Editing a nanobody against a bacterial DUF503 domain-containing protein

The starting design is a nanobody modelled against a helical face of a bacterial DUF503 domain-containing protein. Every structure and every verdict on binding here comes from computation, not experiment.

Target sequence: MKLGTLRIVLQIPQSRSLKTKRQVVKSLKDKLKNRFNISVAEVDDNDLWQRATLGVAIVANEQVFIDQVLESVENYIASNPEVIIVDCEKAFY

Starting nanobody: QVQLVESGGGLVQVGGSLRLSCVVSGSVSNIYSLGWYRQAPGKRREMVADIFSEDDAIYAGSVKGRFTISRDNAKKTSYLQMNNVKPEDTGVYYCRLLSRRGYWGQGTQVTVSS

Predicted starting complex, target first:
């Protein structure tokens, strides 16, 4: 049993309110959960209008597979026109 | 056993077009995506395109507008249409299937010449 995590810091440059930020973050989380078998949550910067920090976790049998899923998650987030990735940290346990 | 068979690689002139195919054989359930990655000598493998459903595909910025990924779920096949190719597109192109496991093809060489 292997565990992988991804911590992603996002900017949301067109957000003008906490409500708008939360709508963007919720939409992104829902898309990720629908496409990948992962856990995803906002884990920092919750009160900021233009910044969000997402935590992602995945459990699987092989680290190589976990790495491929986390890479695909990062690529999927990077393709979203409403967000800019400003930091990304991957870890395995 | 699951196998990915790539075809369509080769030599192409700058500004030309090439179509890559990847056929998935074997019993596979819960396919998350079919994608294409590439690796130039001495560089890291990079995502080129990945398709999650007919309406949900993503592209590397360097190929957006020039390359198109598609899939035929009945044939378990992914296609990469490469248009207006540039020297920077030269490399080994790998098909990747993401399901309950990650599977890779052996790669097909694409060489863009002037």
């Amino acid at each position: 049993m292997k565990l992988g995590t991804l911590r992603i810091v996002l900017q949301i440059p067109q957000s003008r309110s906490l409500k708008t930020k939360r709508q963007v973050v919720k939409s992104l989380k829902d898309k990720l959960k629908n496409r990948f078998n992962i856990s995803v949550a906002e884990v920092d910067d919750n009160d900021l209008w233009q910044r969000a920090t997402l935590g992602v976790a995945i459990v699987a049998n092989e680290q190589v597979f976990i790495d491929q899923v986390l890479e695909s998650v990062e690529n999927y987030i990077a393709s979203n026109p409403e967000v800019i990735i400003v930091d990304c940290e991957k870890a395995f346990y | 056993q699951v196998q990915l068979v790539e075809s369509g690689g080769g030599l192409v002139q700058v500004g030309g077009s090439l179509r890559l195919s990847c056929v998935v054989s074997g019993s596979v359930s819960n396919i998350y995506s079919l994608g294409w990655y590439r690796q130039a000598p001495g560089k890291r493998r990079e995502m080129v395109a990945d398709i999650f459903s007919e309406d949900d595909a993503i592209y590397a910025g360097s190929v957006k507008g020039r390359f198109t990924i598609s899939r035929d779920n009945a044939k378990k096949t992914s296609y990469l249409q490469m248009n207006n190719v540039k020297p920077e597109d030269t490399g080994v192109y790998y098909c990747r299937l993401l399901s309950r496991r990650g599977y890779w093809g052996q790669g097909t060489q694409v060489t863009v010449s002037s």

Residues are numbered sequentially along each chain, without an antibody numbering scheme. In the nanobody's CDR2, Phe52 rests against target Arg35, Phe36 and Tyr76, and Ile58 against target Asn75, Tyr76 and Ser79. Between them, Asp56 forms a salt bridge with Arg35 and both leans on and hydrogen-bonds to Tyr76. In CDR3, Arg96 hydrogen-bonds to target Ser72, while Leu98 covers target Phe65 and Val69. Framework Met47 meets target Asn75. All these target residues are in helices except Phe36, which is in a loop.

Each trial edits the nanobody and is compared with the reference, the best design so far.

Trial 1. Q: What happens on changing leucine 98 to isoleucine and arginine 101 to isoleucine, both in CDR3? A: Predicted binding is weaker. Leu98 lies against target Phe65 and Val69, and Arg101 grazes Phe65, but the variant cannot be placed reliably. Isoleucine branches closer to the backbone than leucine and may fit that patch less well, though either edit could be responsible.

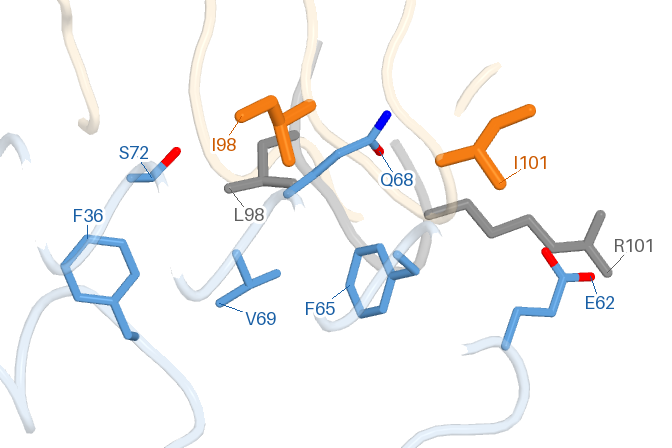
Leucine 98 and arginine 101 to isoleucine near target Phe65 and Val69, with old side chains gray, new ones orange and target residues blue. Dashes in these pictures mark polar contacts in a single prediction; the text follows the consensus of the predictions, so the two can differ.

Trial 2. Q: How does arginine 96 to serine fare together with leucine 98 to phenylalanine? A: The pair comes out behind in the prediction. Serine is probably too short for Arg96's hydrogen bond to target Ser72, and phenylalanine may crowd the space Leu98 fills beside Phe65 and Val69. With no dependable model of the complex, both ideas remain conjecture.

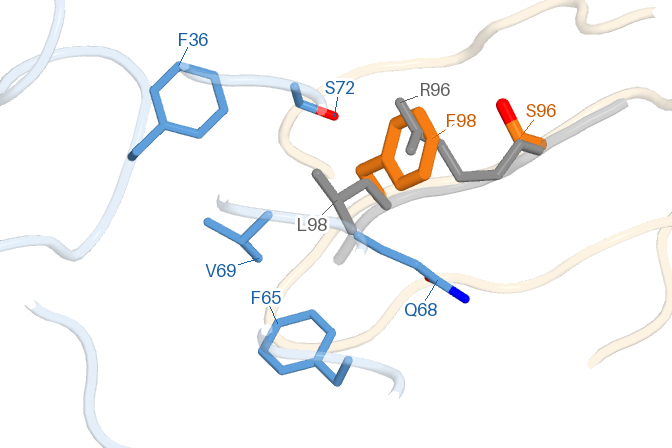
Arginine 96 to serine and leucine 98 to phenylalanine, overlaid on the earlier pose near target Phe65, Val69 and Ser72.

Trial 3. Q: What does aspartate 56 to glutamate do in CDR2? A: Predicted affinity is essentially unchanged, so the reference stays. Glu56 keeps the salt bridge to target Arg35, along with the hydrogen bond and packing at Tyr76. The site seems to accept a longer side chain that still ends in a carboxylate.

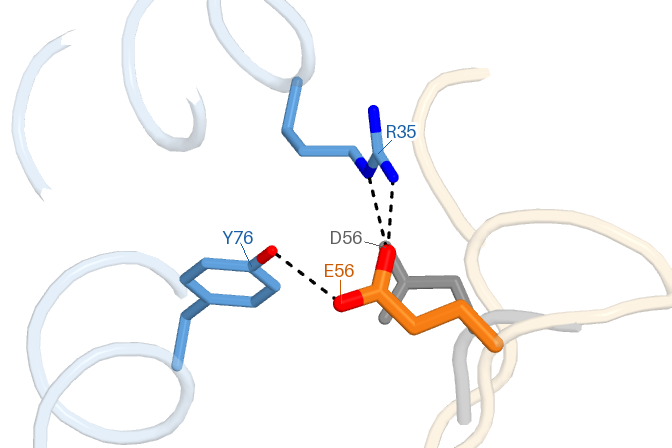
Aspartate 56 to glutamate beside target Arg35 and Tyr76.

Trial 4. Q: What follows from phenylalanine 52 to leucine? A: The edit is predicted to weaken binding. Phe52 spans target Arg35, Phe36 and Tyr76, whereas the leucine variant finds no convincing position. Leucine is also hydrophobic, so the likely loss is the broad, flat ring, which suits aromatic neighbours and an arginine side chain.

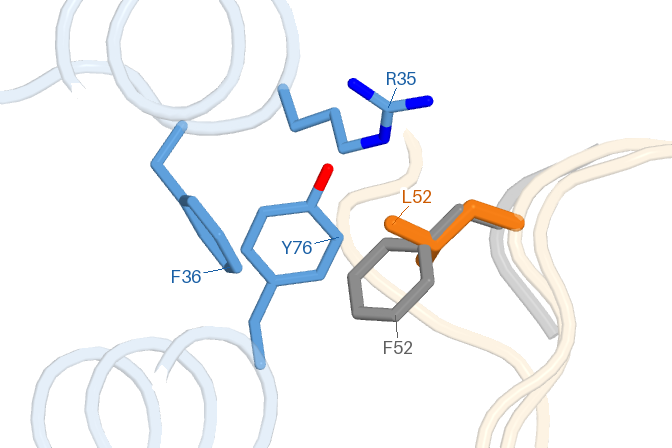
Phenylalanine 52 to leucine among target Arg35, Phe36 and Tyr76.

Trial 5. Q: How does aspartate 50 to glutamate, in CDR2, compare? A: Predicted affinity falls. Asp50 only brushes target Ser72, yet with glutamate the docking becomes uncertain. So faint a contact does not explain the result, although a longer acid might be hard to accommodate here.

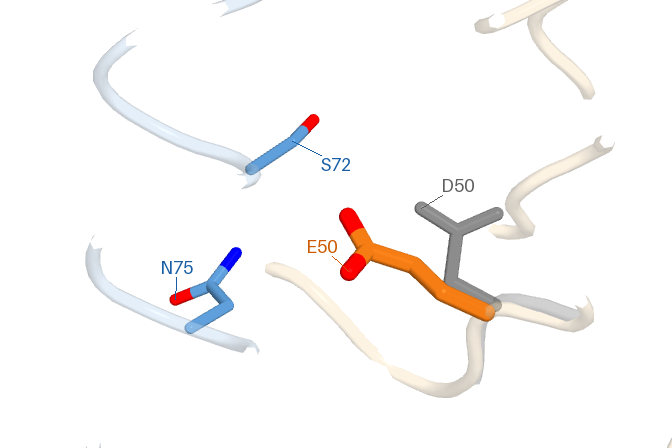
Aspartate 50 to glutamate, overlaid on the earlier pose near target Ser72 and Asn75.

Trial 6. Q: What about aspartate 56 to tyrosine with isoleucine 58 to histidine? A: The variant comes out behind in the prediction, and its placement is unclear. Tyrosine lacks the charge that pairs Asp56 with target Arg35. Histidine puts a polar ring where Ile58 fits against target Asn75, Tyr76 and Ser79. Either change could hurt.

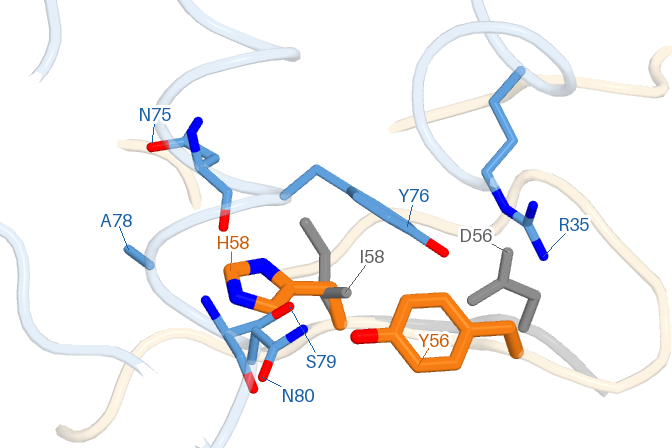
Aspartate 56 to tyrosine and isoleucine 58 to histidine, overlaid on the earlier pose near target Arg35, Asn75, Tyr76 and Ser79.

Trial 7. Q: What results from combining phenylalanine 52 to leucine with isoleucine 58 to histidine? A: Predicted binding is weaker, with no trustworthy bound arrangement. Both original side chains touch target Tyr76, so its hydrophobic surroundings change twice over. Because Leu52 alone is unfavorable in trial 4, this says little about histidine.

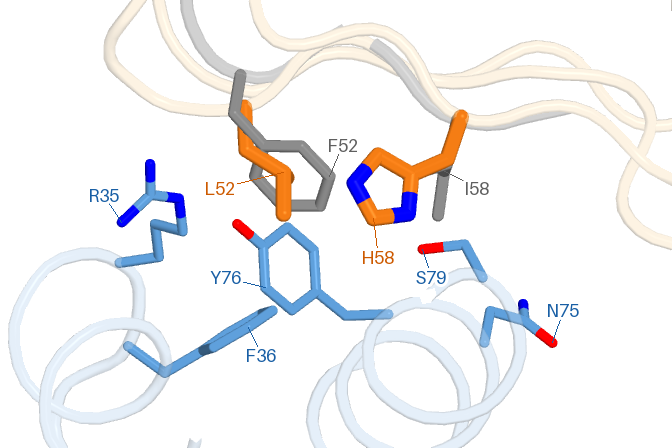
Phenylalanine 52 to leucine and isoleucine 58 to histidine, overlaid on the earlier pose near target Arg35, Phe36 and Tyr76.

Trial 8. Q: How do isoleucine 58 to asparagine and arginine 96 to methionine fare? A: Together they are predicted to weaken binding. Asparagine offers less nonpolar surface to target Tyr76, and methionine cannot reproduce arginine's hydrogen bond to target Ser72. The modelled complex is too uncertain to show which matters more.

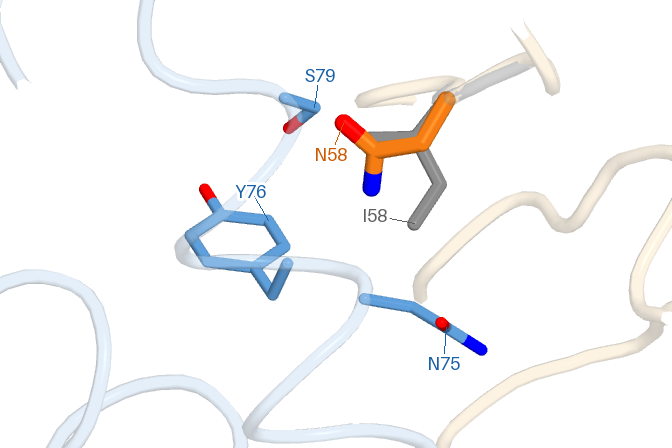
Isoleucine 58 to asparagine, overlaid on the earlier pose near target Asn75, Tyr76 and Ser79.

Trial 9. Q: What is the effect of phenylalanine 52 to leucine plus arginine 96 to lysine? A: Predicted affinity falls, and the nanobody has no well-defined position. Lysine keeps the positive charge, but whether it reaches target Ser72 is unknown. Losing the ring against target Arg35, Phe36 and Tyr76 could suffice to explain the outcome. The starting design remains the reference.

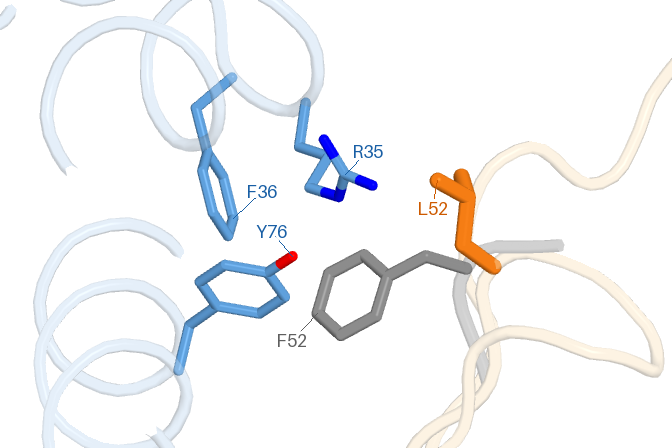
Phenylalanine 52 to leucine, overlaid on the earlier pose near target Arg35, Phe36 and Tyr76.

Trial 10. Q: What happens with tyrosine 32 to isoleucine, in CDR1? A: Predicted binding is much stronger, and this becomes the reference. Tyr32 merely skims target Arg35 and Asn37, while Ile32 settles against target Phe36. In CDR2, Ser53 gains a hydrogen bond to Arg35, and Asp56 now also nestles against that arginine. The compact hydrophobic side chain probably suits the Phe36 ring and lets the neighbouring loop seat more closely.

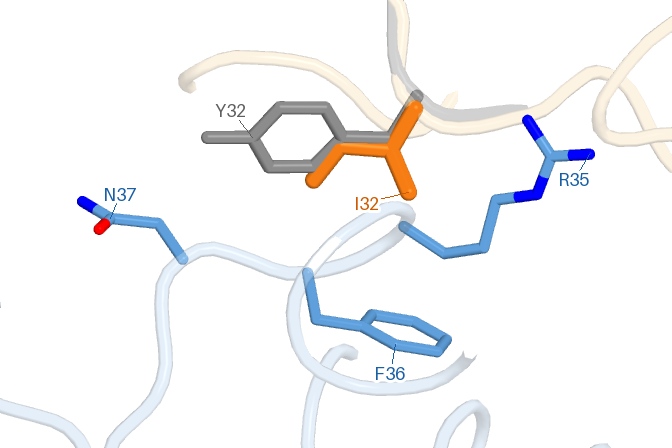
Tyrosine 32 to isoleucine near target Arg35, Phe36 and Asn37.

Trial 11. Q: With Ile32 carried forward, how do arginine 96 to leucine and serine 99 to aspartate fare in CDR3? A: They come out far behind in the prediction. Leu96 loses the hydrogen bond to target Ser72 and makes no lasting contact in its place. Asp99, like serine, only grazes target Phe65. The missing bond is the visible cost, but the new charge may contribute too.

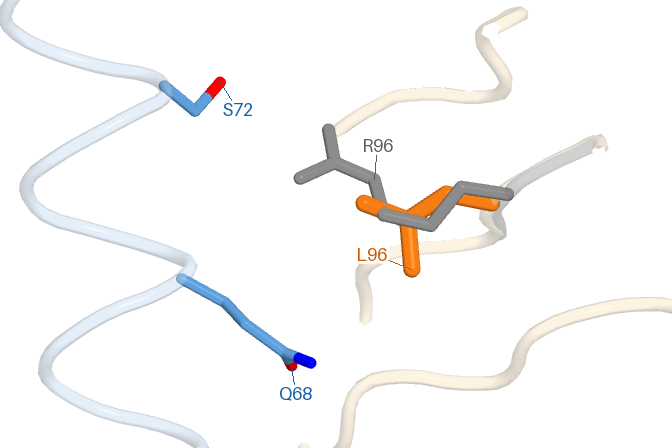
Arginine 96 to leucine near target Gln68 and Ser72.

Trial 12. Q: What does serine 99 to methionine do alone? A: Predicted affinity falls sharply. Both side chains have only marginal contact with target Phe65, so the contacts offer no explanation. One possibility is that a bulky residue here disturbs the shape of CDR3.

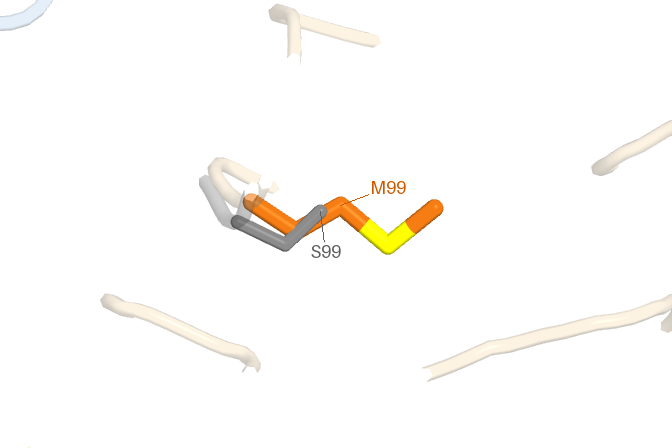
Serine 99 to methionine, with no target residue near enough to be drawn.

Trial 13. Q: What follows from aspartate 56 to glycine? A: The edit is predicted to weaken binding greatly. Gly56 gives up the salt bridge, hydrogen bond and packing with target Arg35 and Tyr76, and the nanobody's Ser53 loses its bond to Arg35. Neighbouring Asp55 picks up a salt bridge to Arg35, but that apparently cannot replace an acid placed to engage Tyr76 as well.

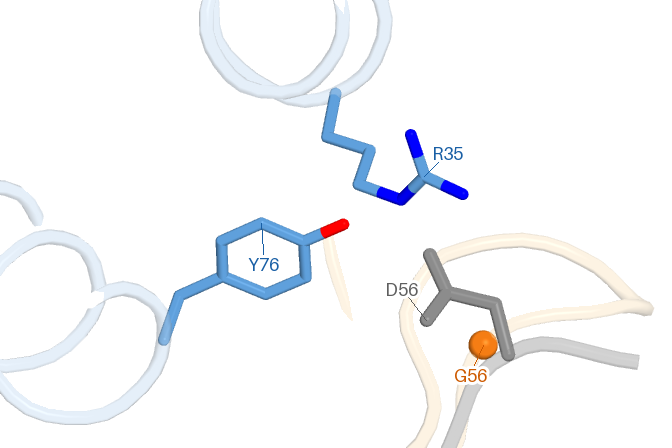
Aspartate 56 to glycine beside target Arg35 and Tyr76.

Trial 14. Q: How does arginine 96 to serine fare by itself? A: Predicted binding is weaker. Ser96 no longer holds target Ser72. In CDR2, Ser53 loses its bond to target Arg35, while Asp56 loses its packing against Arg35 and its bond to Tyr76. Framework Arg45 gains a salt bridge with target Glu71, and framework Trp104 meets target Gln68, without making up the difference. The pattern suggests that the nanobody shifts when Arg96 no longer anchors it.

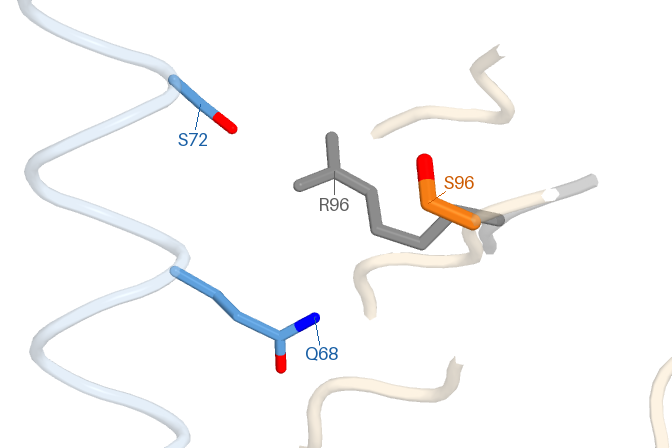
Arginine 96 to serine near target Gln68 and Ser72.

Trial 15. Q: And aspartate 56 to tyrosine by itself? A: It comes out far behind in the prediction. Tyr56 still lies against target Tyr76, but the hydrogen bond to it and the salt bridge to Arg35 disappear, as does Ser53's bond to Arg35. With glutamate tolerated and glycine unfavorable, the carboxylate appears to matter more than bulk.

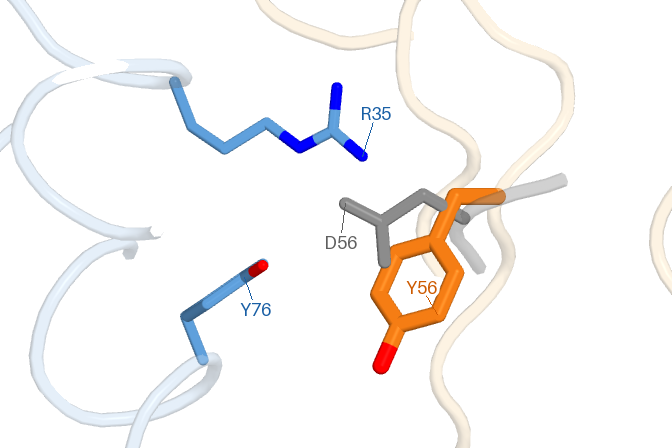
Aspartate 56 to tyrosine beside target Arg35 and Tyr76.

Trial 16. Q: What is the effect of arginine 100 to glutamate with arginine 101 to glycine, in CDR3? A: Predicted affinity rises, and both edits enter the reference. In the outgoing reference, Arg101 forms a salt bridge with target Glu62, whereas Gly101 just brushes target Phe65. Position 100 skims Phe65 before and after. Losing a salt bridge does not explain a gain. The loop's lower positive charge or altered shape might, but this trial cannot separate the edits.

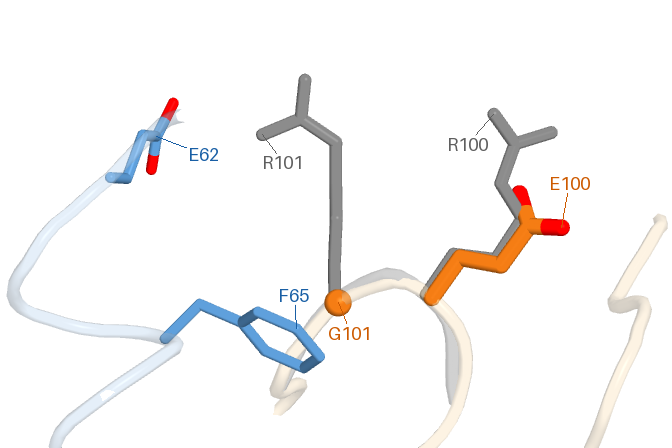
Arginine 100 to glutamate and arginine 101 to glycine near target Glu62 and Phe65.

Trial 17. Q: What does glycine 102 to alanine do in CDR3? A: It is predicted to strengthen binding and is carried into the reference. Gly102 hardly reaches target Phe65 and Gln68, but Ala102 sits against Gln68, and the nanobody's Arg96 gains a hydrogen bond to that glutamine. The added methyl group plausibly fills a small gap and steadies the loop.

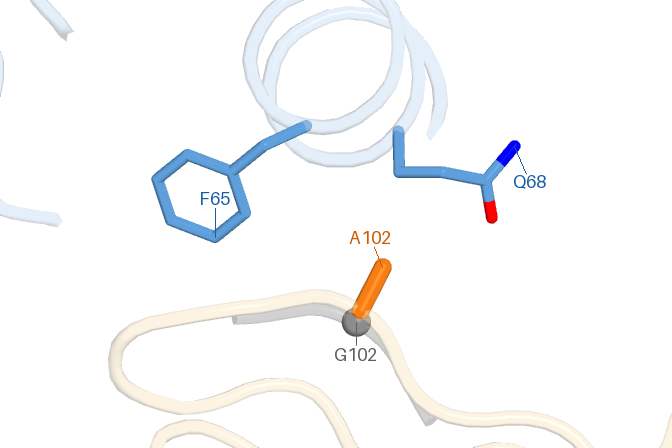
Glycine 102 to alanine near target Phe65 and Gln68.

Trial 18. Q: What happens on returning glycine 101 to arginine? A: Predicted affinity holds about level, and the reference keeps glycine. Arg101 only grazes target Phe65, as glycine does, and the earlier bridge to Glu62 does not reappear. This hints that Glu100 matters more to the gain in trial 16, although Ala102 has since changed the setting.

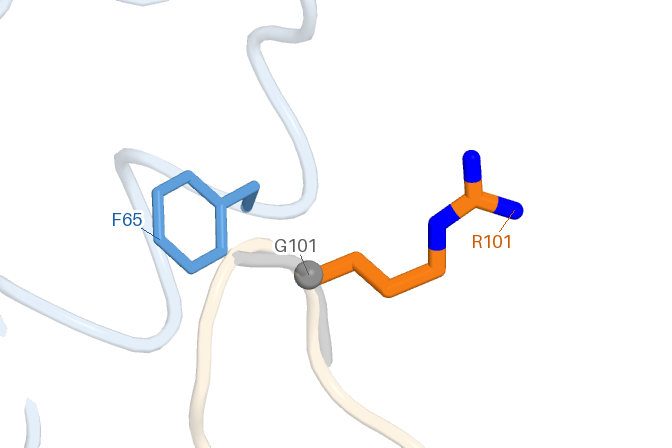
Glycine 101 to arginine near target Phe65.

Trial 19. Q: How does serine 99 to alanine compare? A: Predicted binding is about the same, so serine stays. Each residue makes only a glancing contact with target Phe65. The hydroxyl seems dispensable, and the contrast with methionine suggests that small size is what counts.

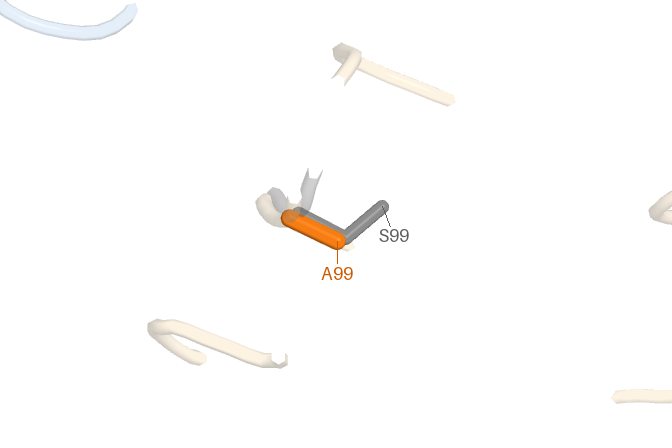
Serine 99 to alanine, with no target residue near enough to be drawn.

The best design overall is the one from trial 17. It carries tyrosine 32 to isoleucine, arginine 100 to glutamate, arginine 101 to glycine and glycine 102 to alanine. It comes out far ahead of the start in the prediction, and its interface is modelled with confidence.

Final nanobody: QVQLVESGGGLVQVGGSLRLSCVVSGSVSNIISLGWYRQAPGKRREMVADIFSEDDAIYAGSVKGRFTISRDNAKKTSYLQMNNVKPEDTGVYYCRLLSEGAYWGQGTQVTVSS

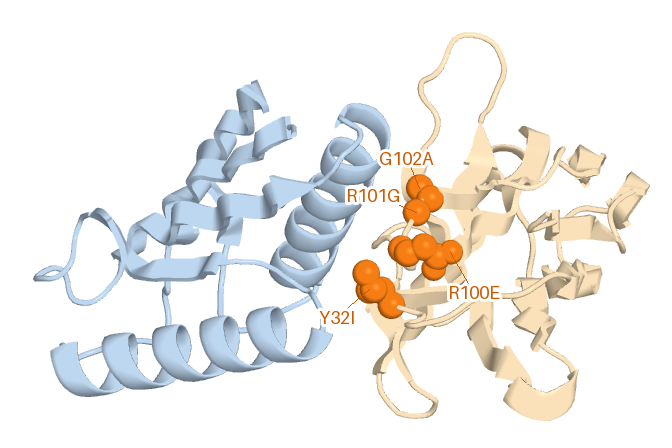
The whole final complex, with the target pale blue, the nanobody pale orange and side chains that differ from the start as orange spheres.

What does this target want from a binder? Around target Arg35, Phe36 and Tyr76, the predictions favor a compact hydrophobic isoleucine at nanobody position 32, an aromatic ring at 52 and an acid at 56, either aspartate or glutamate. Ser53 adds a hydrogen bond to Arg35.

Along the target helix from Phe65 to Ser79, they favor a long hydrogen-bond donor, arginine, at 96 to reach Gln68 and Ser72, and alanine at 102 against Gln68, which framework Trp104 also touches. Leu98 covers Phe65 and Val69, Ile58 lies along Asn75, Tyr76 and Ser79, and Met47 meets Asn75. Keeping these nonpolar residues is the cautious choice, though 58 and 98 are changed only in pairs and 47 is untested. Elsewhere in CDR3, the predictions favor a small residue at 99 and, tentatively, glutamate at 100, while 101 accepts glycine or arginine.

They weigh against removing the charge at 56, putting leucine at 52 or serine at 96, lengthening Asp50, and adding bulk at 99. The last two are reminders that a residue making little contact with the target can still affect predicted binding.